# Side-chain edits in a minibinder against a tRNA adenosine deaminase-associated protein

Target, a tRNA adenosine deaminase-associated protein from Actinomycetes: MTPPPDDGSTLRQSFAVRVSRLEDRWHCELLAADADDELPALERALGEPGSAGWPGPFVVVVDSRLYFVVLRHGPGGMVRALISDATFQEWVLAAEVVERYGIAVETGTTVDDAFDEDGQGWPGGDLEVFADAGMPAEELARLLDSDELWADEMVLRIAERLGFADELRAVAAP

Starting binder, a helical design of 69 residues: SPLSNEEVIDIAREYIENGTKGKEELLEKMELMSDKQFDLLLDVLEEEGDVKQYRIISRVLFLIGKERQ

Predicted complex (target, then binder):
Amino acid sequence: MTPPPDDGSTLRQSFAVRVSRLEDRWHCELLAADADDELPALERALGEPGSAGWPGPFVVVVDSRLYFVVLRHGPGGMVRALISDATFQEWVLAAEVVERYGIAVETGTTVDDAFDEDGQGWPGGDLEVFADAGMPAEELARLLDSDELWADEMVLRIAERLGFADELRAVAAP
Amino acid sequence: SPLSNEEVIDIAREYIENGTKGKEELLEKMELMSDKQFDLLLDVLEEEGDVKQYRIISRVLFLIGKERQ
């Protein structure tokens, strides 16, 4: 028996989690509600870069099933950011992300333009964010190009690919 | 709003079936919807449509809401 289609999701529609790996085990921590609303709170939740290599901590935020954001420490302590669909750049969190990380996506400003774009997503930022974990940019880009997956489903697919899906479900289920 | 909730559901279902072929009629009707009816429209698209249709309509609703200010 399959899950009911009217739910459509095994995760919350909006959530923010901090993902880390300690002693070969994944850990997911659901972040407080104010962290999923504001970029500075998310950057603080990422914390200090560790001295260890991958996997270091990263933050994943899903906004209303429409897009997700990944924040991760990179070389030299810089923050690396990915947004799954930068065409939502007029939404509050997405606007902060595209501005902070210099992500540019050209979208139309009229209703006719929105229909003409045919629902195609425009990922922005760092497609290499999981490359050292074994998910190369081309594989991530193919996932993000899907017409069939909601943002929470994309995140679950990433979690399955990288090995933390059970931990994610445990904290981000509805 | 001059539209009933049943009419909003029917409009959503016609868009799901016809896609871009029905976009002009859909747009005319969306201009008449209340904010609560926008929520209803998106609920129907999430349940019965696909993510692509939801993304398009979410963006359209945002643009309509912006113009209403």

The target site consists mostly of loops. It mixes acidic residues, including Glu90, Asp116 and Asp147, with hydrophobic ones, including Leu66, Phe88, Val111, Phe115 and Trp150. The binder meets it mainly through helix 4, with further contacts from helices 2 and 3. All structures here are predicted, and all outcomes are a model's assessments of them rather than measurements.

Each candidate is built on the best design so far and compared with it. Edited residues always belong to the binder.

## Candidate 1: leucine 63 to tyrosine

Leu63, in helix 4, rests against target Thr109, Thr110 and Val111. Replacing it with tyrosine is predicted to be advantageous, and the edit is carried forward. Tyr63 keeps these neighbours and also reaches target Glu90, while binder Arg59 gains contact with target Trp91. The longer, polar-tipped side chain probably spans this partly polar patch more fully.

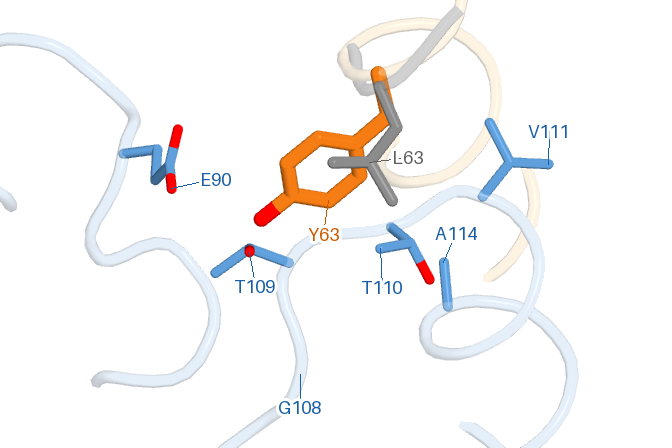
Leucine 63 to tyrosine, with the old side chain in gray, the new one in orange, and target residues including Glu90, Thr109 and Val111 in blue. These views use one predicted model apiece and draw its polar contacts as dashes; the text goes by what most predictions agree on, which may be fewer bonds.

## Candidate 2: arginine 59 to glycine

Glycine replaces Arg59, a helix 4 residue that touches target Thr87, Phe88 and Trp91 and forms a salt bridge with Glu117. The candidate is far inferior by the score and is dropped. The model cannot place it reliably, plausibly because glycine removes both packing and charge and may also loosen the helix.

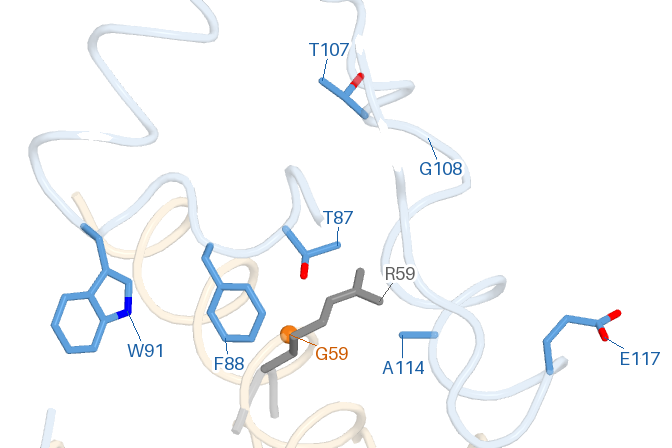
Arginine 59 to glycine, near target Thr87, Phe88, Trp91 and Glu117.

## Candidate 3: valine 51 to proline

Val51 opens helix 4 and lies against target Glu148, Leu149 and Trp150. Proline here is superior by the score and joins Tyr63 in the best design so far. It touches the same residues, while neighbouring binder Lys52 trades its contacts with target Asp118 for a backbone-to-backbone hydrogen bond with Asp147. Proline suits the start of a helix and may steady this end against the target loop.

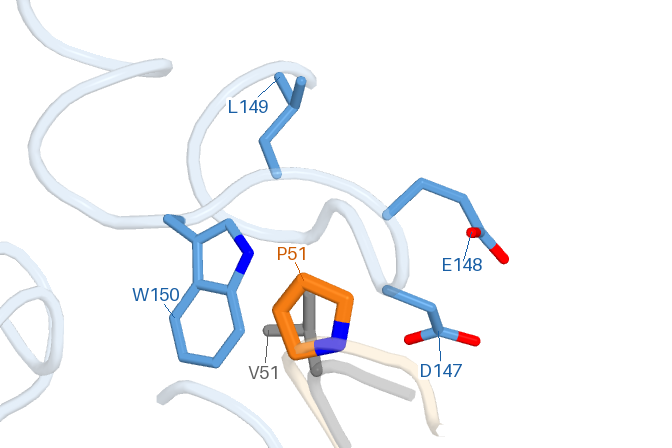
Valine 51 to proline, beside target Asp147, Glu148, Leu149 and Trp150.

## Candidate 4: tyrosine 63 to phenylalanine

This edit removes the hydroxyl from Tyr63, which contacts target Glu90, Thr109, Thr110, Val111 and Ala114. It is predicted to be damaging, so tyrosine stays. Phenylalanine has the same neighbours, so contacts alone do not explain the result. The hydroxyl may suit the polar surroundings, although no specific hydrogen bond is identified.

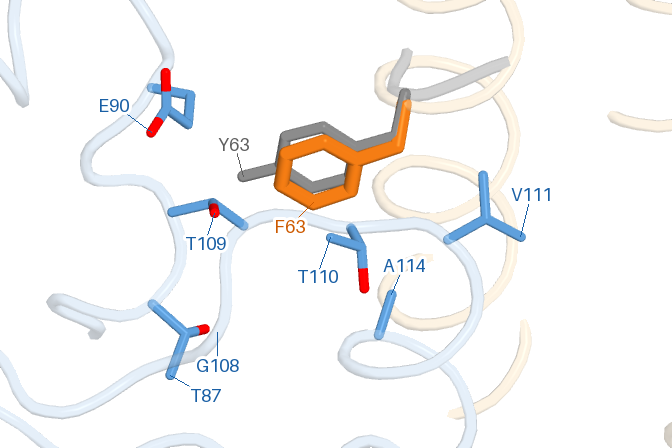
Tyrosine 63 to phenylalanine, among target Glu90, Thr109, Thr110 and Val111.

## Candidate 5: glutamate 67 to aspartate

Glu67, near the end of helix 4, only grazes target Val111. Shortening it to aspartate leaves the score essentially unchanged, and the edit is not adopted. Asp67 is just as peripheral, which probably explains the tolerance. A salt bridge appears between binder Lys23 and target Asp116 without evident benefit.

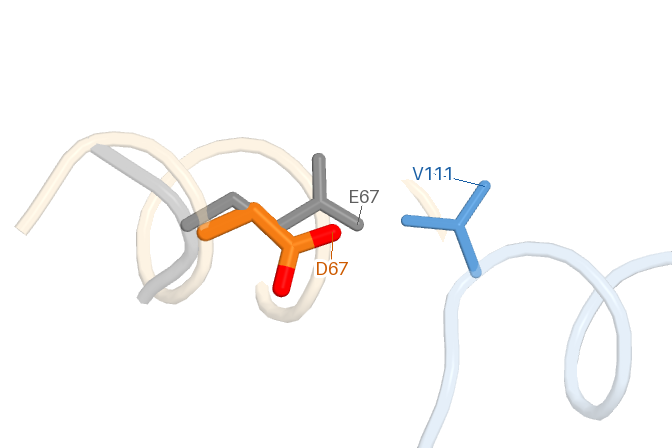
Glutamate 67 to aspartate, near target Val111.

## Candidate 6: proline 51 to isoleucine

Isoleucine takes the place of Pro51, which sits against target Glu148, Leu149 and Trp150. The result is inferior by the score, and proline is retained. Those contacts persist, but binder Lys52 and Arg55 lose hydrogen bonds to the backbones of target Asp147 and Ser146, respectively. Isoleucine, like valine, branches close to the backbone, a shape that may fit this helix end less well.

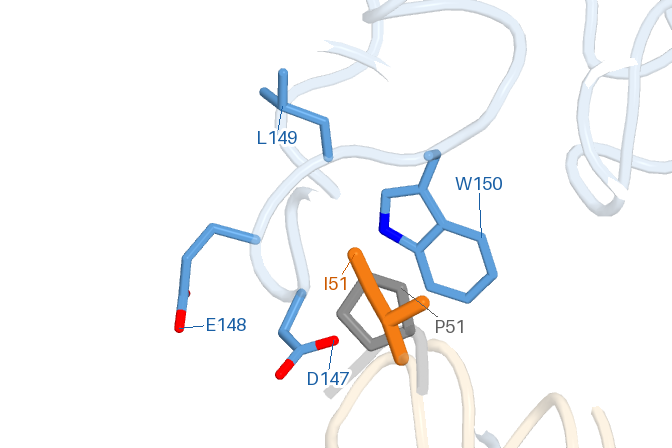
Proline 51 to isoleucine, alongside target residues Asp147 to Trp150.

## Candidate 7: arginine 55 to alanine and isoleucine 57 to asparagine

Two helix 4 residues change together. Arg55, which becomes alanine, touches target Leu66 and Phe88 and hydrogen-bonds to the backbones of Ser146 and Leu149. Ile57, which becomes asparagine, touches target Phe115. The pair is predicted to be severely damaging, and neither edit is kept. No dependable bound arrangement emerges. Lost hydrogen bonds or lost hydrophobic packing could be responsible, and this candidate cannot separate the two edits.

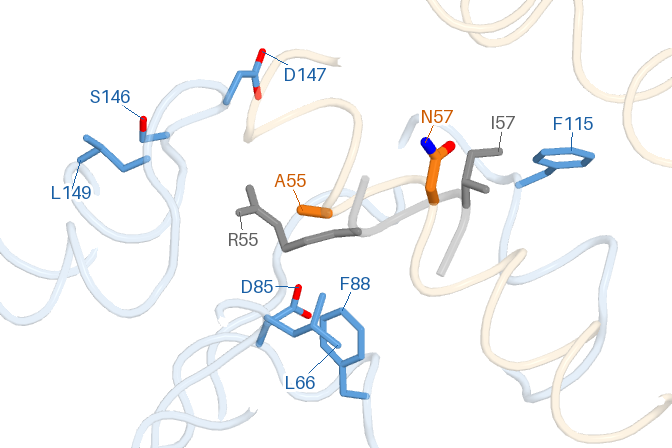
Arginine 55 to alanine and isoleucine 57 to asparagine, overlaid on the earlier design's pose near target Leu66, Phe88 and Phe115.

## Candidate 8: isoleucine 64 to asparagine

Ile64, in helix 4, makes only marginal contact with target Val111. Asparagine at this position is far inferior by the score and is set aside. The marginal contact remains, while binder Lys66 loses its salt bridge to target Glu90. Direct contacts hardly account for so large an effect; isoleucine may instead support the binder's own fold.

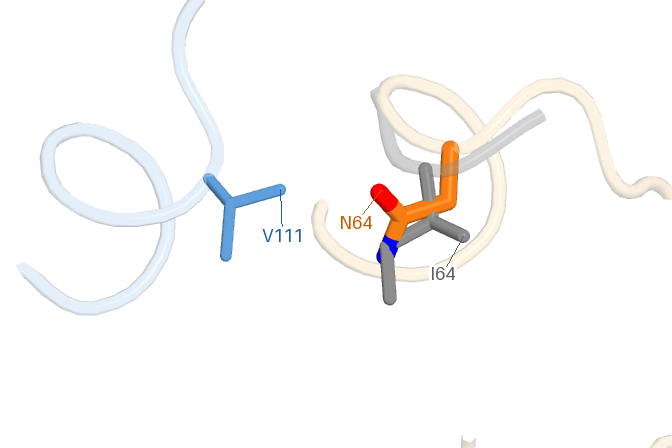
Isoleucine 64 to asparagine, next to target Val111.

## Candidate 9: phenylalanine 62 to lysine

Phe62 extends from helix 4 onto target Glu90 and Trp91. A lysine in its place is predicted to be highly damaging and is not retained. The binder's position on the target becomes uncertain. Aromatic packing against Trp91 probably matters more than a positive charge near Glu90.

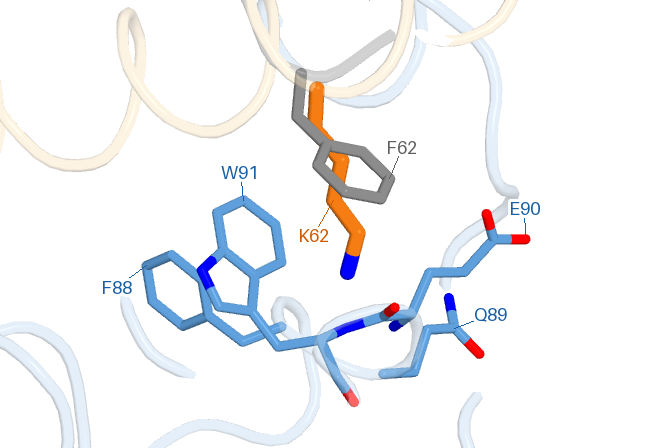
Phenylalanine 62 to lysine, placed on the earlier design's pose beside target Glu90 and Trp91.

## Candidate 10: lysine 52 to leucine

Lys52, early in helix 4, touches target Gln120 and Asp147 and shares a backbone hydrogen bond with the latter. With leucine there, the design is far inferior by the score, so lysine stays. The model finds no convincing complex. Leucine could in principle make the same backbone bond, which suggests that lysine's reach and charge matter beside these acidic loops.

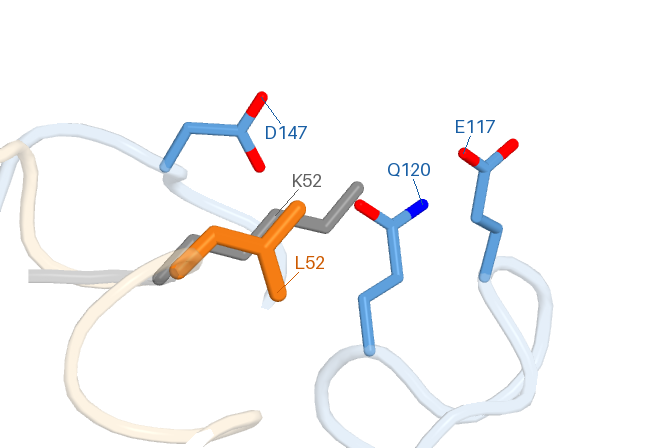
Lysine 52 to leucine, superimposed on the earlier design's pose with target Glu117, Gln120 and Asp147.

## Candidate 11: lysine 23 to arginine and glutamate 67 to phenylalanine

Arginine replaces Lys23, which meets target Phe115 from helix 2, and phenylalanine replaces Glu67, which brushes target Val111. Together the edits are predicted to be damaging, and both are dropped. Arg23 still meets Phe115, whereas Phe67 finds no lasting partner on the target. An exposed hydrophobic ring may be unfavorable, but neither edit is tested alone.

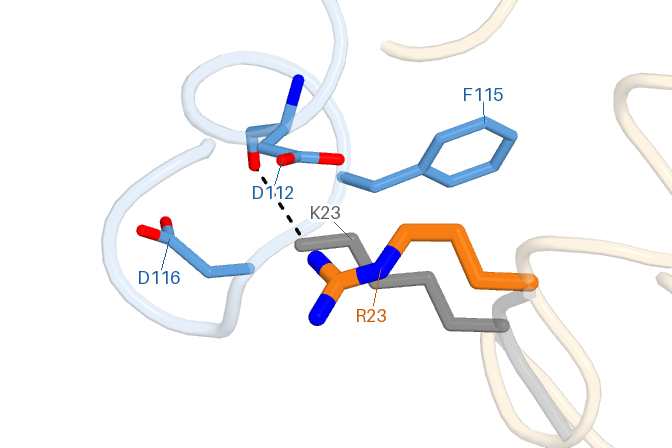
Lysine 23 to arginine, near target Asp112, Phe115 and Asp116.

## Candidate 12: valine 60 to methionine

Val60, midway along helix 4, fits against target Ala114 and Phe115. The methionine variant is inferior by the score and is not taken forward. Met60 keeps Phe115 but loses Ala114, and binder Ile57 no longer reaches Phe115. The longer side chain may hold the two surfaces apart.

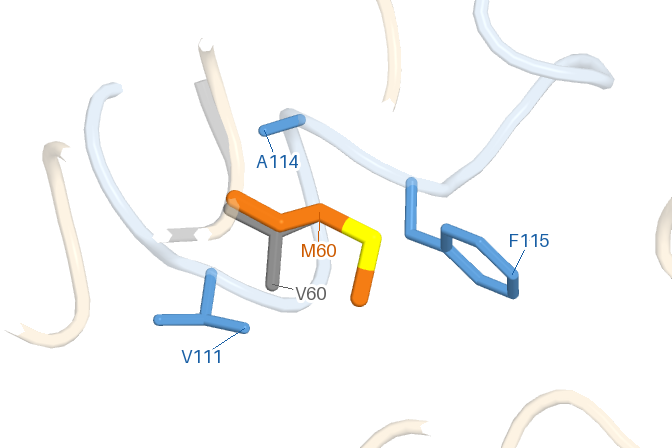
Valine 60 to methionine, facing target Val111, Ala114 and Phe115.

## Candidate 13: arginine 55 to isoleucine

Here Arg55 changes alone, to isoleucine. The arginine lies against target Leu66 and Phe88 and hydrogen-bonds to the target backbone at Ser146 and Leu149. The edit is predicted to be severely damaging and is discarded. No reliable placement is obtained, probably because isoleucine has neither the length nor the side-chain donors to reach that backbone.

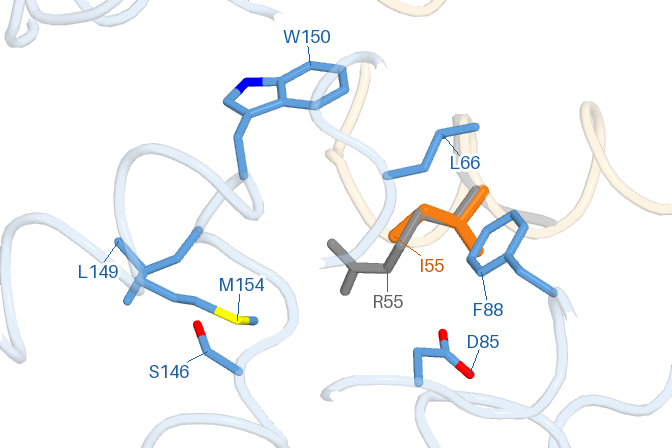
Arginine 55 to isoleucine, overlaid on the earlier design's pose among target Leu66, Phe88, Ser146 and Leu149.

## Candidate 14: proline 51 to phenylalanine

Pro51, in contact with target Glu148, Leu149 and Trp150, becomes phenylalanine. The edit is predicted to be tolerated, with no clear gain, so proline remains. Phe51 exchanges Glu148 for target Leu66. Binder Lys52 loses its backbone bond to target Asp147, while binder Arg55 gains a salt bridge to target Asp85 and a hydrogen bond to Thr87. These changes may roughly cancel.

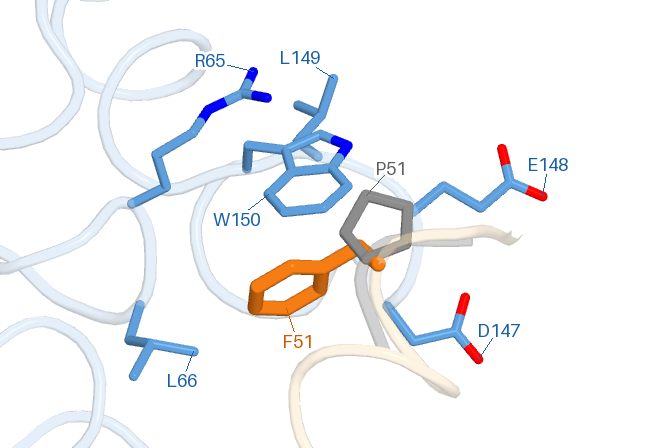
Proline 51 to phenylalanine, near target Leu66, Glu148, Leu149 and Trp150.

## Candidate 15: valine 60 to tyrosine

Tyrosine replaces Val60 opposite target Ala114 and Phe115. By the score this candidate is far inferior, and valine is kept. Tyr60 adds contact with target Val111, but binder Leu27, Arg59 and Lys66 lose their respective interactions with target Val111, Trp91 and Glu90. The bulky ring appears to gain a local contact by disturbing the wider interface.

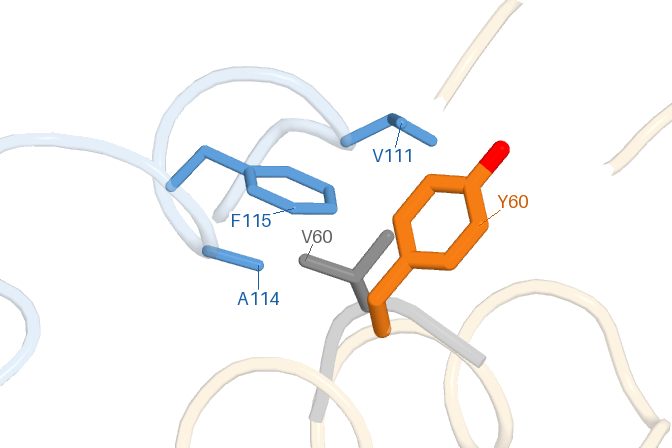
Valine 60 to tyrosine, opposite target Val111, Ala114 and Phe115.

## Candidate 16: valine 60 to leucine and phenylalanine 62 to arginine

Val60, against target Ala114 and Phe115, becomes leucine, while Phe62, against target Glu90 and Trp91, becomes arginine. The combination is predicted to be highly damaging and is rejected. Leu60 adds target Val111, and Arg62 forms a salt bridge with Glu90 but leaves Trp91. Binder Leu26, Ile56 and Ile57 all lose target Phe115. Either crowding at position 60 or loss of the ring at 62 could contribute.

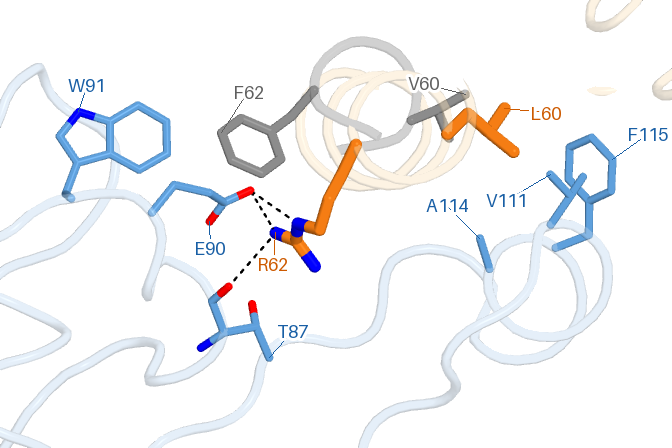
Valine 60 to leucine and phenylalanine 62 to arginine, with target Glu90, Trp91, Ala114 and Phe115.

## Candidate 17: arginine 59 to tryptophan

In the best design so far, Arg59 touches target Thr87, Phe88 and Trp91 and hydrogen-bonds to Thr87 and the Gly119 backbone. Tryptophan is far inferior by the score, so arginine stays. Trp59 lies instead against target Thr109, Thr110, Val111 and Ala114, and binder Tyr63 loses Thr110. As with glycine, the likely cost is the loss of arginine's polar network, which bulk does not replace.

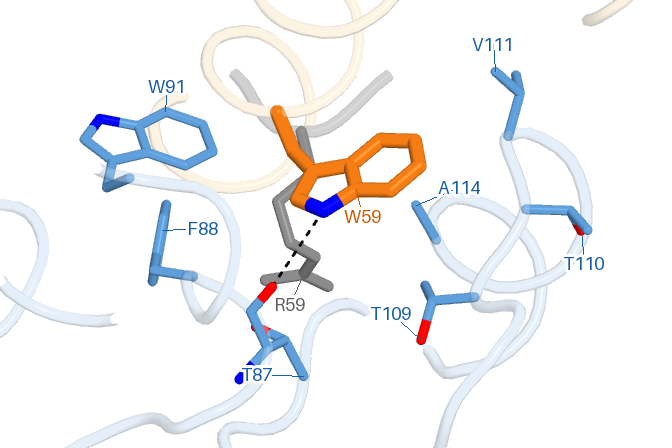
Arginine 59 to tryptophan, among target Thr87, Phe88, Trp91, Thr110 and Ala114.

## Candidate 18: aspartate 50 to threonine and isoleucine 56 to glutamine

Asp50, in the loop before helix 4, skims target Asp147 and becomes threonine. Ile56, within that helix, touches target Phe115 and becomes glutamine. The pair is predicted to be advantageous, and both edits are kept.

Thr50 only grazes target Asp147 and Glu148, whereas Gln56 hydrogen-bonds to target Gln120 and the backbones of Ala114 and Asp116. Binder Tyr15 and Thr20 now reach Phe115, although binder Glu46 loses a hydrogen bond to target Gln13. The new hydrogen bonds may help, as may removing a negative charge beside an acidic loop, but their contributions cannot be separated.

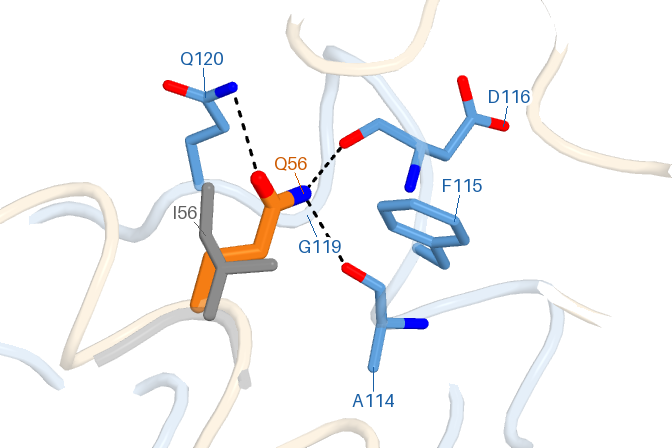
Isoleucine 56 to glutamine, beside target Ala114, Phe115, Asp116 and Gln120.

## The resulting design

The best design overall carries Thr50, Pro51, Gln56 and Tyr63. It is far superior to the starting binder by the score, and its interface is predicted with confidence.

Its sequence: SPLSNEEVIDIAREYIENGTKGKEELLEKMELMSDKQFDLLLDVLEEEGTPKQYRQISRVLFYIGKERQ

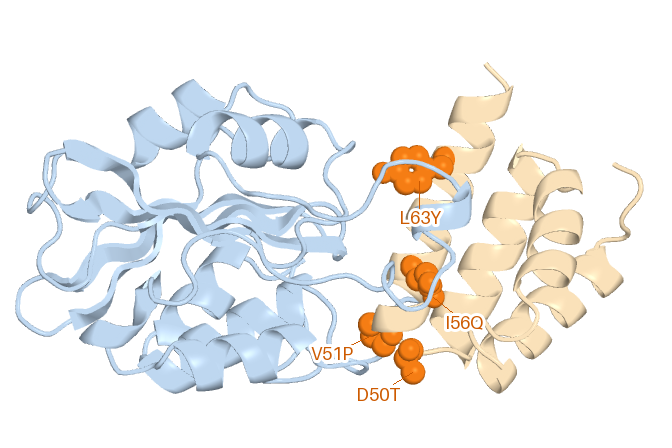
The whole final complex, with the target in pale blue, the binder in pale orange, and side chains that differ from the start as orange spheres.

## What this target wants from a binder

The predictions favor an interface carried by helix 4, with long polar side chains reaching into the target's loops. Binder Lys52 pairs with target Asp147, binder Arg55 bonds to the target backbone at Ser146 and Leu149, and binder Arg59 engages target Asp85, Thr87 and Gly119. Glutamine at position 56 extends this network and is favored in combination with threonine at 50.

Around these residues, the predictions favor particular shapes: proline or phenylalanine at binder position 51 against target Trp150, phenylalanine at 62 against target Trp91, and tyrosine at 63 between target Glu90 and Val111. A compact valine at 60 appears to let binder Tyr15, Thr20, Lys23, Leu26, Leu27 and Ile57 gather around target Phe115. Isoleucine is preferred to asparagine at 64, while 67 accepts either acidic residue.

The predictions argue against nonpolar replacements at 52, 55 and 59, valine or isoleucine at 51, added bulk at 60, and trading the ring at 62 for a positive charge. Even on this acidic target, a new salt bridge is not expected to help if it comes at the cost of the surrounding packing.